Biochemist: The target is a MerR family transcriptional regulator from Staphylococcus.

Target sequence: MRIEEVSKKFDIPKSQIRYYEKIGLLYVPRDLNDYRNFDERSIIDLKMIIDLKSLDIDLSDIKYILELFHKTTNRTCNANSTEYIDKVIQKKE

Starting nanobody: QVQLVESGGGLVQAGGSLRLSCAASGFIFSLHGMYWYRQAPGKEREWVAAIQSDGDPTEYADSVKGRFTISRDNAKNTVYLQMNSLKPEDTAVYYCYVFKGGEYWGQGTQVTVSA

Predicted starting complex, target first:
Amino acid sequence: MRIEEVSKKFDIPKSQIRYYEKIGLLYVPRDLNDYRNFDERSIIDLKMIIDLKSLDIDLSDIKYILELFHKTTNRTCNANSTEYIDKVIQKKE
Amino acid sequence: QVQLVESGGGLVQAGGSLRLSCAASGFIFSLHGMYWYRQAPGKEREWVAAIQSDGDPTEYADSVKGRFTISRDNAKNTVYLQMNSLKPEDTAVYYCYVFKGGEYWGQGTQVTVSA
């Protein structure tokens, strides 16, 4: 998907998406013409960022949560990862 | 509830200046980027400026670059738009906006620039 399509799908300003990229929170693949080409993983990550931001979770915590989920797709989730996520969610509630 | 309240609009002569303010409440202001939009009579709402949560980067529509400055004061939960060298084409209702899992808009403040 192109950034215009993604921005319309989630009602999110393109500048907000670009900011998440700039600060290393979101990685978006490029095509052969150097345009952003959102794949399944980048869409899942963006949706997670949007949902966590809706709970007023700060960017450093979101970054750590995303890193844990990426590691979980490659290996077994550990108790520390689950405990950290629970603490962050409870603190915001 | 997310609330955004704009103020500082008014009537000004071309070449003049105005400073808009937007007071925010109902969310942790320092965690979110803030935006200004405007809507002129008979036109669609258009983006004007953006400022991210840490005050950098700022971005501007081409029509206002070099004339408008967006800023924020996280201690006061307030975003500002300093508008210099105003033109009649800047006449519009100016809206404060935040994206927090969805879109939130203020009620708007009228800016009228006379020739």

Structural biologist: Every structure and binding outcome here comes from prediction, not measurement.

Biochemist: Numbering each chain sequentially, what does the nanobody mutation E103L do?

Structural biologist: E103 in CDR3 rests against target D11, despite their like charges. Predicted affinity falls sharply. The variant has no reliable pose, and the contacts don't explain why removing an apparent repulsion hurts.

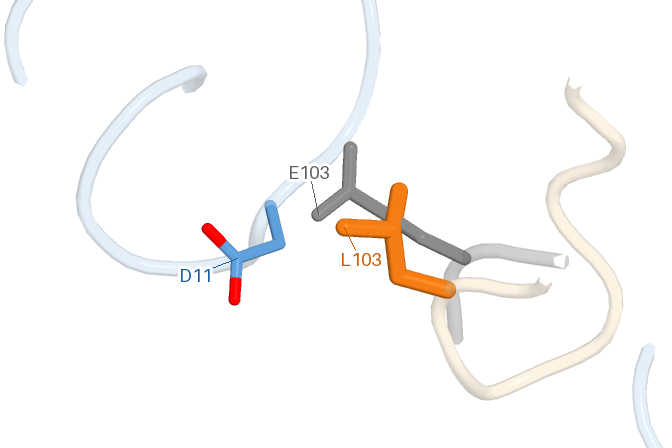
E103L beside target D11, with the old side chain gray, the new one orange and target residues blue. Throughout, dashed lines are the polar contacts of just the one model drawn; the text goes by what most predictions agree on, which may be fewer bonds.

Biochemist: What about I28V with F99Y?

Structural biologist: I28 in CDR1 touches target D56, while F99 in CDR3 lies against target D11, I12, P13 and I50. Predicted binding is improved, and this becomes the template for further mutations. Both positions keep their packing, V28's backbone hydrogen-bonds to target D56, and Y99 bonds to the backbone of target F10, presumably through its added hydroxyl. Either mutation could be responsible.

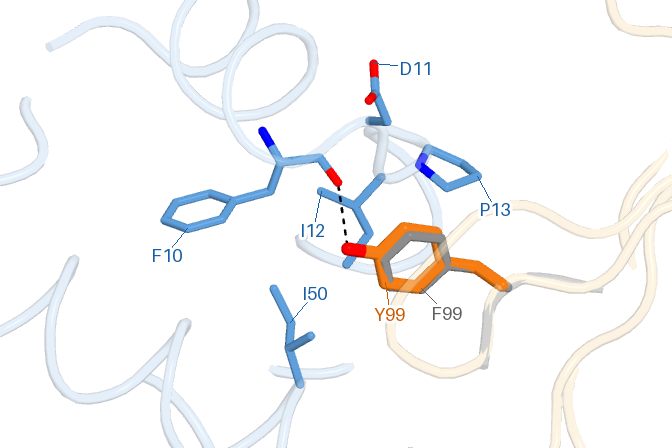
F99Y with target F10, D11, I12, P13 and I50.

Biochemist: And Y35I with E103T?

Structural biologist: Y35 in CDR1 touches target P13 and hydrogen-bonds to target S15 and Q16; E103 adjoins target D11. This is expected to be a much weaker binder. It cannot be placed confidently. Isoleucine lacks tyrosine's hydrogen-bonding group, but either change may be costly.

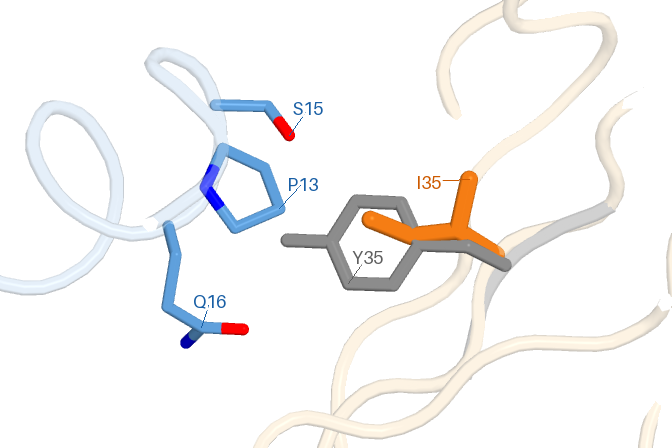
Y35I overlaid on the template's pose, near target P13, S15 and Q16.

Biochemist: How do L31N and Q52M fare together?

Structural biologist: L31 in CDR1 contacts target D56 and D58, and its backbone bonds to target K53. Q52 in CDR2 hydrogen-bonds to target Q16 and touches target Y19. Predicted affinity falls steeply. N31 trades packing against target D56 for a bond to its backbone, while M52 touches target S15 and Y19 but loses the Q16 bond. Both exchanges may contribute.

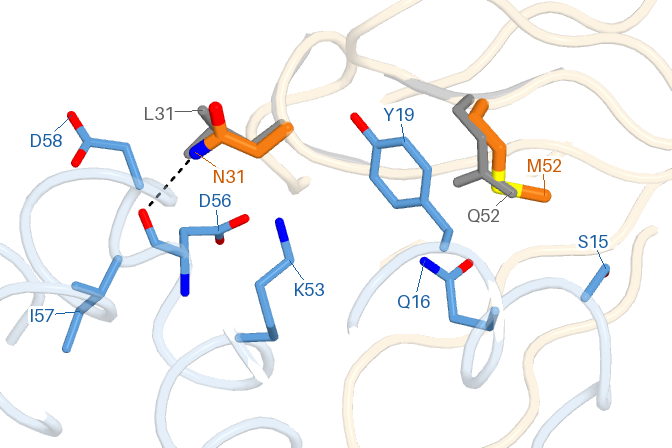
L31N and Q52M with target S15, Q16, Y19, K53, D56 and D58.

Biochemist: What happens with D54L?

Structural biologist: The nanobody's D54, in CDR2, only grazes target Y19. Predicted binding is greatly reduced. No dependable pose emerges, and so faint a contact doesn't explain the loss.

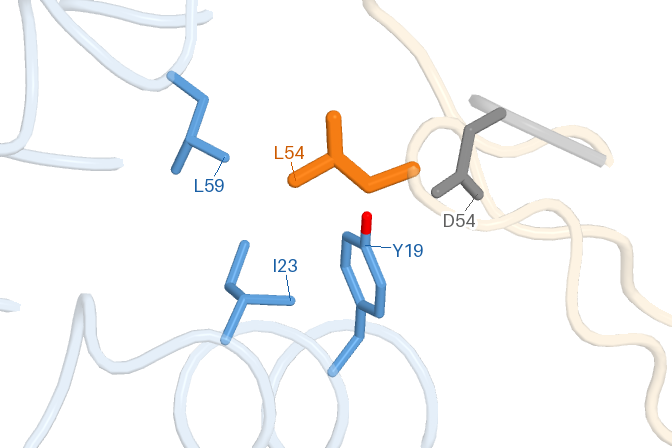
D54L overlaid on the template's pose, near target Y19, I23 and L59.

Biochemist: And P57K?

Structural biologist: P57 in CDR2 leans on target Y19. Predicted affinity falls a long way, and the binding mode becomes uncertain. Proline's rigid ring may shape the loop while offering a compact surface to the aromatic ring.

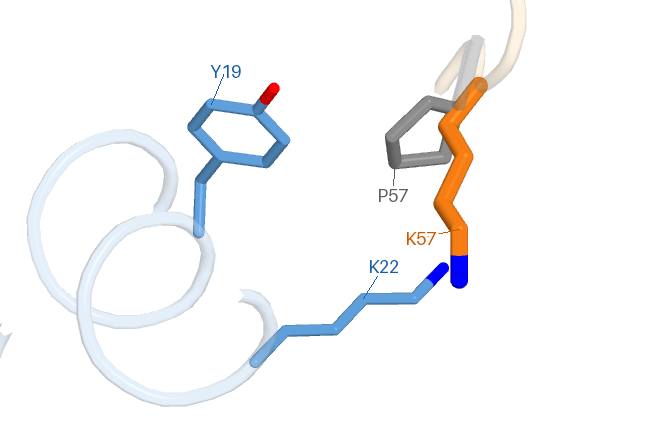
P57K overlaid on the template's pose, near target Y19 and K22.

Biochemist: What does A50I do?

Structural biologist: A50 in CDR2 just brushes target S15. Predicted affinity rises, and the mutation joins the template. The isoleucine scarcely reaches target Q16, but nanobody Y35 now packs against that glutamine, giving up a bond to its backbone, and nanobody D54 gains a hydrogen bond to target Y19. The extra bulk probably helps indirectly, by adjusting the surrounding fit.

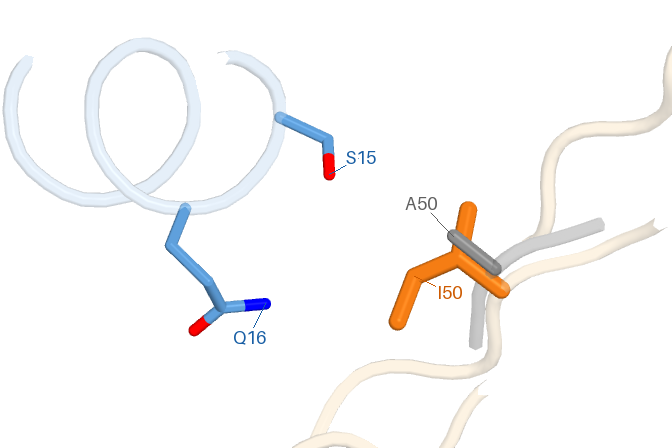
A50I with target S15 and Q16.

Biochemist: What about L31N alone?

Structural biologist: L31 still lies against target D56 and D58, with its backbone bonded to target K53. Predicted binding is reduced. Asparagine again swaps packing on target D56 for a bond to its backbone, keeping the other contacts. Leucine's nonpolar fit seems worth more, perhaps because an amide must shed water to make that bond.

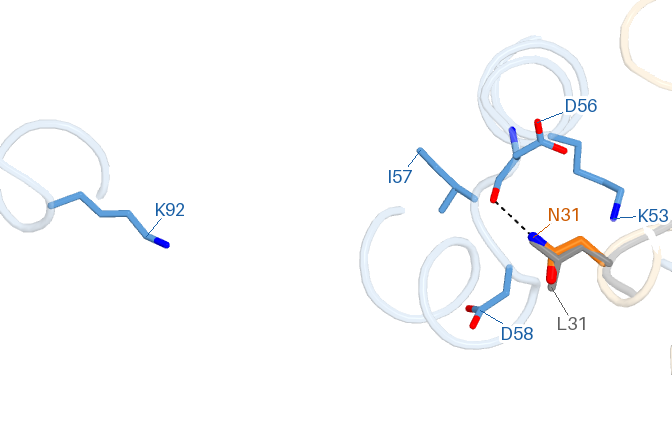
L31N with target K53, D56, I57 and D58.

Biochemist: How about Y99W with G101K?

Structural biologist: Y99 bonds to target F10's backbone and covers target D11, I12, P13 and I50; nearby G101 skims target I50 and S54. The variant is expected to be a far weaker binder. W99 keeps the packing but bonds to target D11's backbone instead. K101 presses on target I50 and S54 and forms a salt bridge with target D51. Elsewhere, nanobody V28 loses its hydrogen bond and E103 its packing, so the combined bulk may disturb the fit.

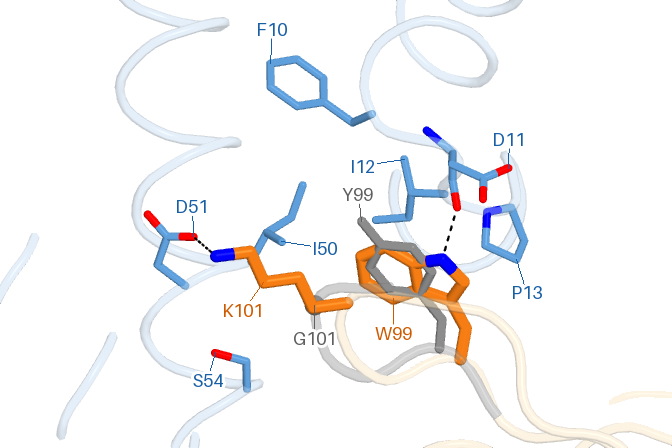
Y99W and G101K with target F10 to P13, I50, D51 and S54.

Biochemist: And Y35L with K100Y?

Structural biologist: Y35 contacts target P13 and Q16 and hydrogen-bonds to target S15 and Q16. K100 in CDR3 touches target S54, bonds to its backbone and forms a salt bridge with target D56. Predicted affinity falls markedly. The pose shifts, L35 retains only target P13, and Y100 replaces the salt bridge with packing and a hydrogen bond. Weaker polar interactions at either site could matter.

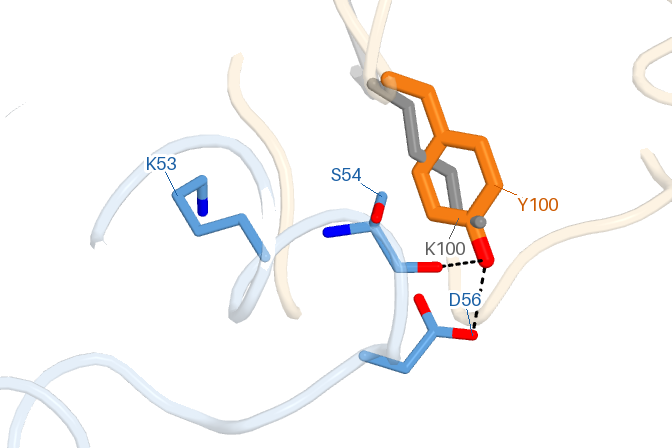
K100Y with target K53, S54 and D56.

Biochemist: What comes of Q52L with P57F?

Structural biologist: Both original residues touch target Y19, and Q52 hydrogen-bonds to target Q16. Predicted binding is strongly reduced, with no trustworthy pose. Leucine cannot supply that bond and phenylalanine may crowd the site, though their effects can't be separated.

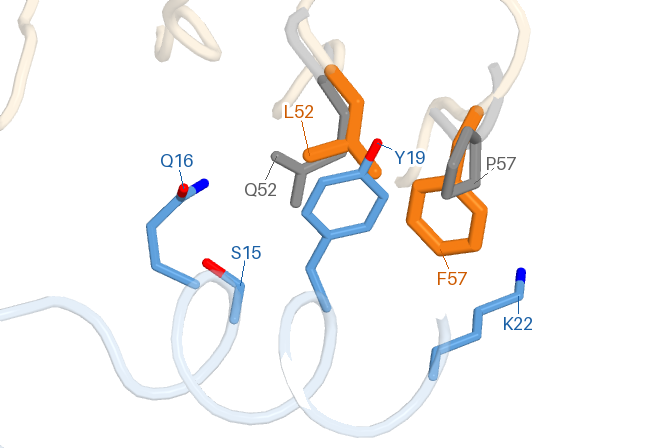
Q52L and P57F overlaid on the template's pose, near target S15, Q16, Y19 and K22.

Biochemist: What does Y35H do?

Structural biologist: Y35 spans target P13, S15 and Q16. With histidine, predicted affinity falls sharply. Its contacts can't be assigned reliably, but although histidine is aromatic and can hydrogen-bond, it may lack tyrosine's reach.

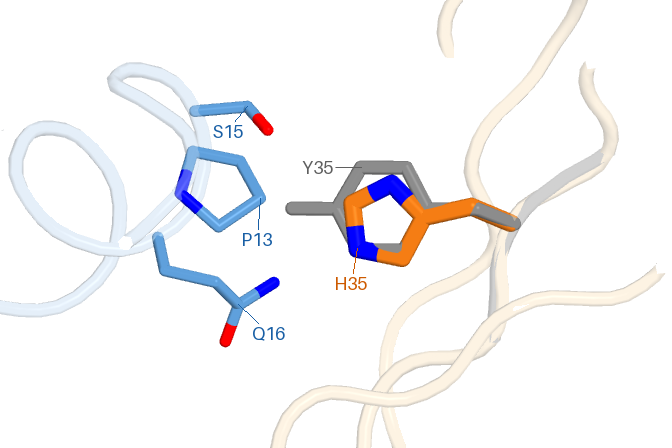
Y35H overlaid on the template's pose, near target P13, S15 and Q16.

Biochemist: And Y35D?

Structural biologist: This replaces the same tyrosine against target P13, S15 and Q16. A much weaker binder is expected. Aspartate makes only glancing contact with target S15. Every replacement tried here is smaller, suggesting that the site needs both tyrosine's ring and its distant hydroxyl.

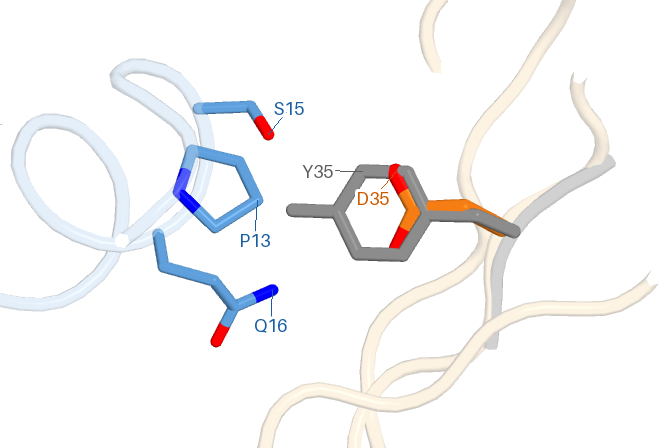
Y35D with target P13, S15 and Q16.

Biochemist: How does E59Y with Y97D fare?

Structural biologist: E59 in CDR2 forms a salt bridge with target R18, and Y97 in CDR3 sits against target P13. Predicted binding is heavily reduced. No convincing pose is found. Losing the charge pair, the aromatic contact with proline, or both could account for it.

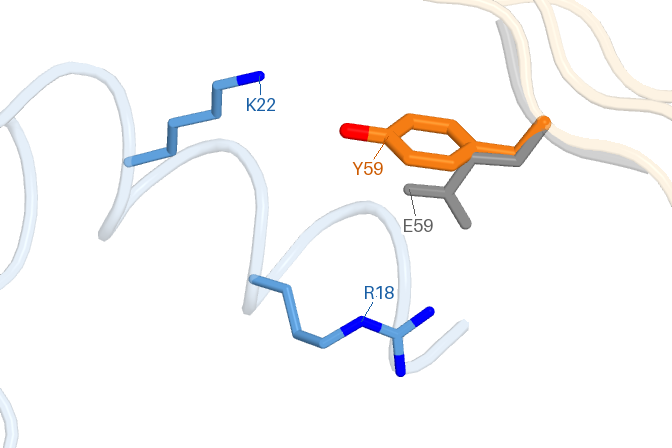
E59Y overlaid on the template's pose, near target R18 and K22.

Biochemist: What about K100R?

Structural biologist: K100 engages target S54 and pairs with target D56. Predicted binding is essentially unchanged, so the template keeps lysine. Arginine reproduces the packing, hydrogen bond and salt bridge, suggesting that either long, positive side chain serves.

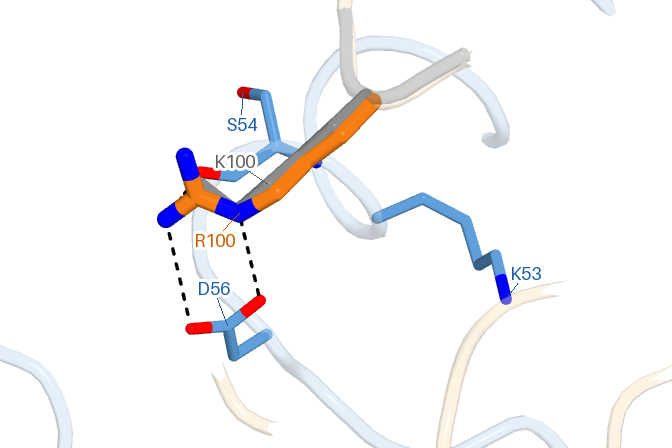
K100R with target K53, S54 and D56.

Biochemist: What happens with G33L?

Structural biologist: G33 in CDR1 hardly contacts target Q16. Predicted affinity falls substantially. Leucine packs against target Q16 and Y19, but nanobody Q52 and D54 lose their hydrogen bonds to them. Nanobody Y35 trades packing on that glutamine for a bond to its backbone, and Y99 now touches it too. Leucine seems to displace better interactions.

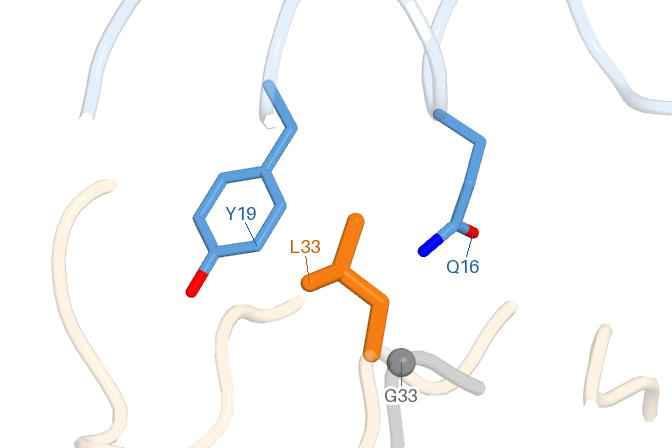
G33L with target Q16 and Y19.

Biochemist: And G33N?

Structural biologist: This replaces the same glycine beside target Q16. Predicted binding is greatly reduced. Asparagine hydrogen-bonds to target Q16 and touches it and target Y19, while nanobody Y35 regains its bond to the glutamine's backbone. However, nanobody Q52 and D54 again lose their bonds, and P57 loses its packing. With polar and nonpolar replacements both costly, space is probably the constraint.

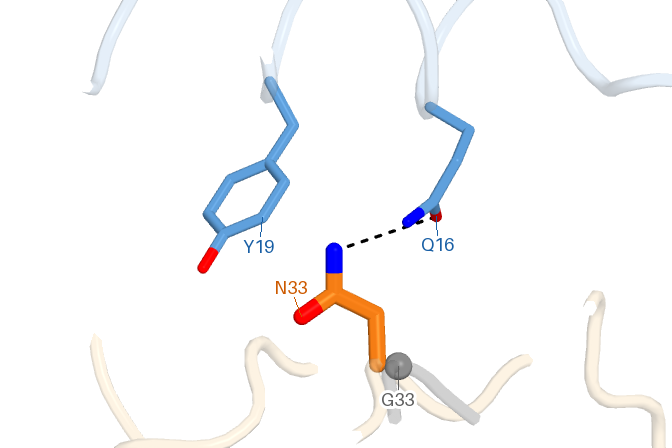
G33N with target Q16 and Y19.

Biochemist: Which design comes out best overall?

Structural biologist: The template carrying I28V, A50I and F99Y. It is expected to be a much stronger binder than the start, with moderate confidence in its modelled interface.

Final sequence: QVQLVESGGGLVQAGGSLRLSCAASGFVFSLHGMYWYRQAPGKEREWVAIIQSDGDPTEYADSVKGRFTISRDNAKNTVYLQMNSLKPEDTAVYYCYVYKGGEYWGQGTQVTVSA

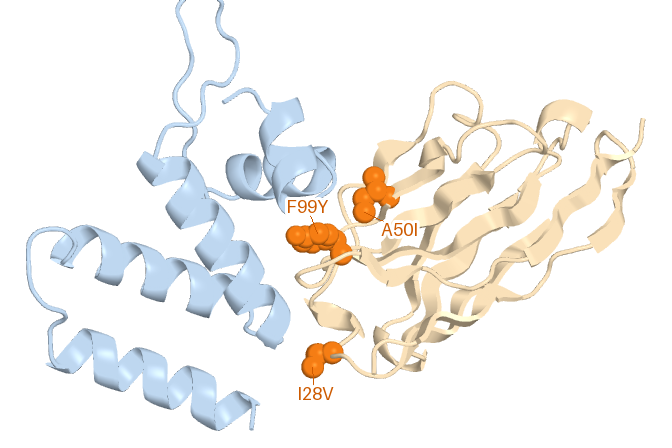
The final complex, with the target pale blue, the nanobody pale orange and side chains that differ from the start as orange spheres.

Biochemist: What does this target want from a binder?

Structural biologist: The predictions favor aromatic residues around target P13: nanobody Y35, which also hydrogen-bonds to target S15 and Q16, plus Y97 and Y99, though those two never change alone. Around target Q16 and Y19, they favor the nanobody's polar Q52 and D54, compact P57 and tiny G33, with isoleucine at its position 50 in support. Near target D56, nanobody V28 and H32 supply hydrogen bonds, position 31 prefers leucine to asparagine, and position 100 accepts lysine or arginine. Nanobody E59 complements target R18.

They disfavor shrinking nanobody Y35, filling the space at G33, or putting leucine in place of nanobody D54 or E103, even though those acids look dispensable. New contacts tend to lower predicted affinity when they come at the expense of the existing fit.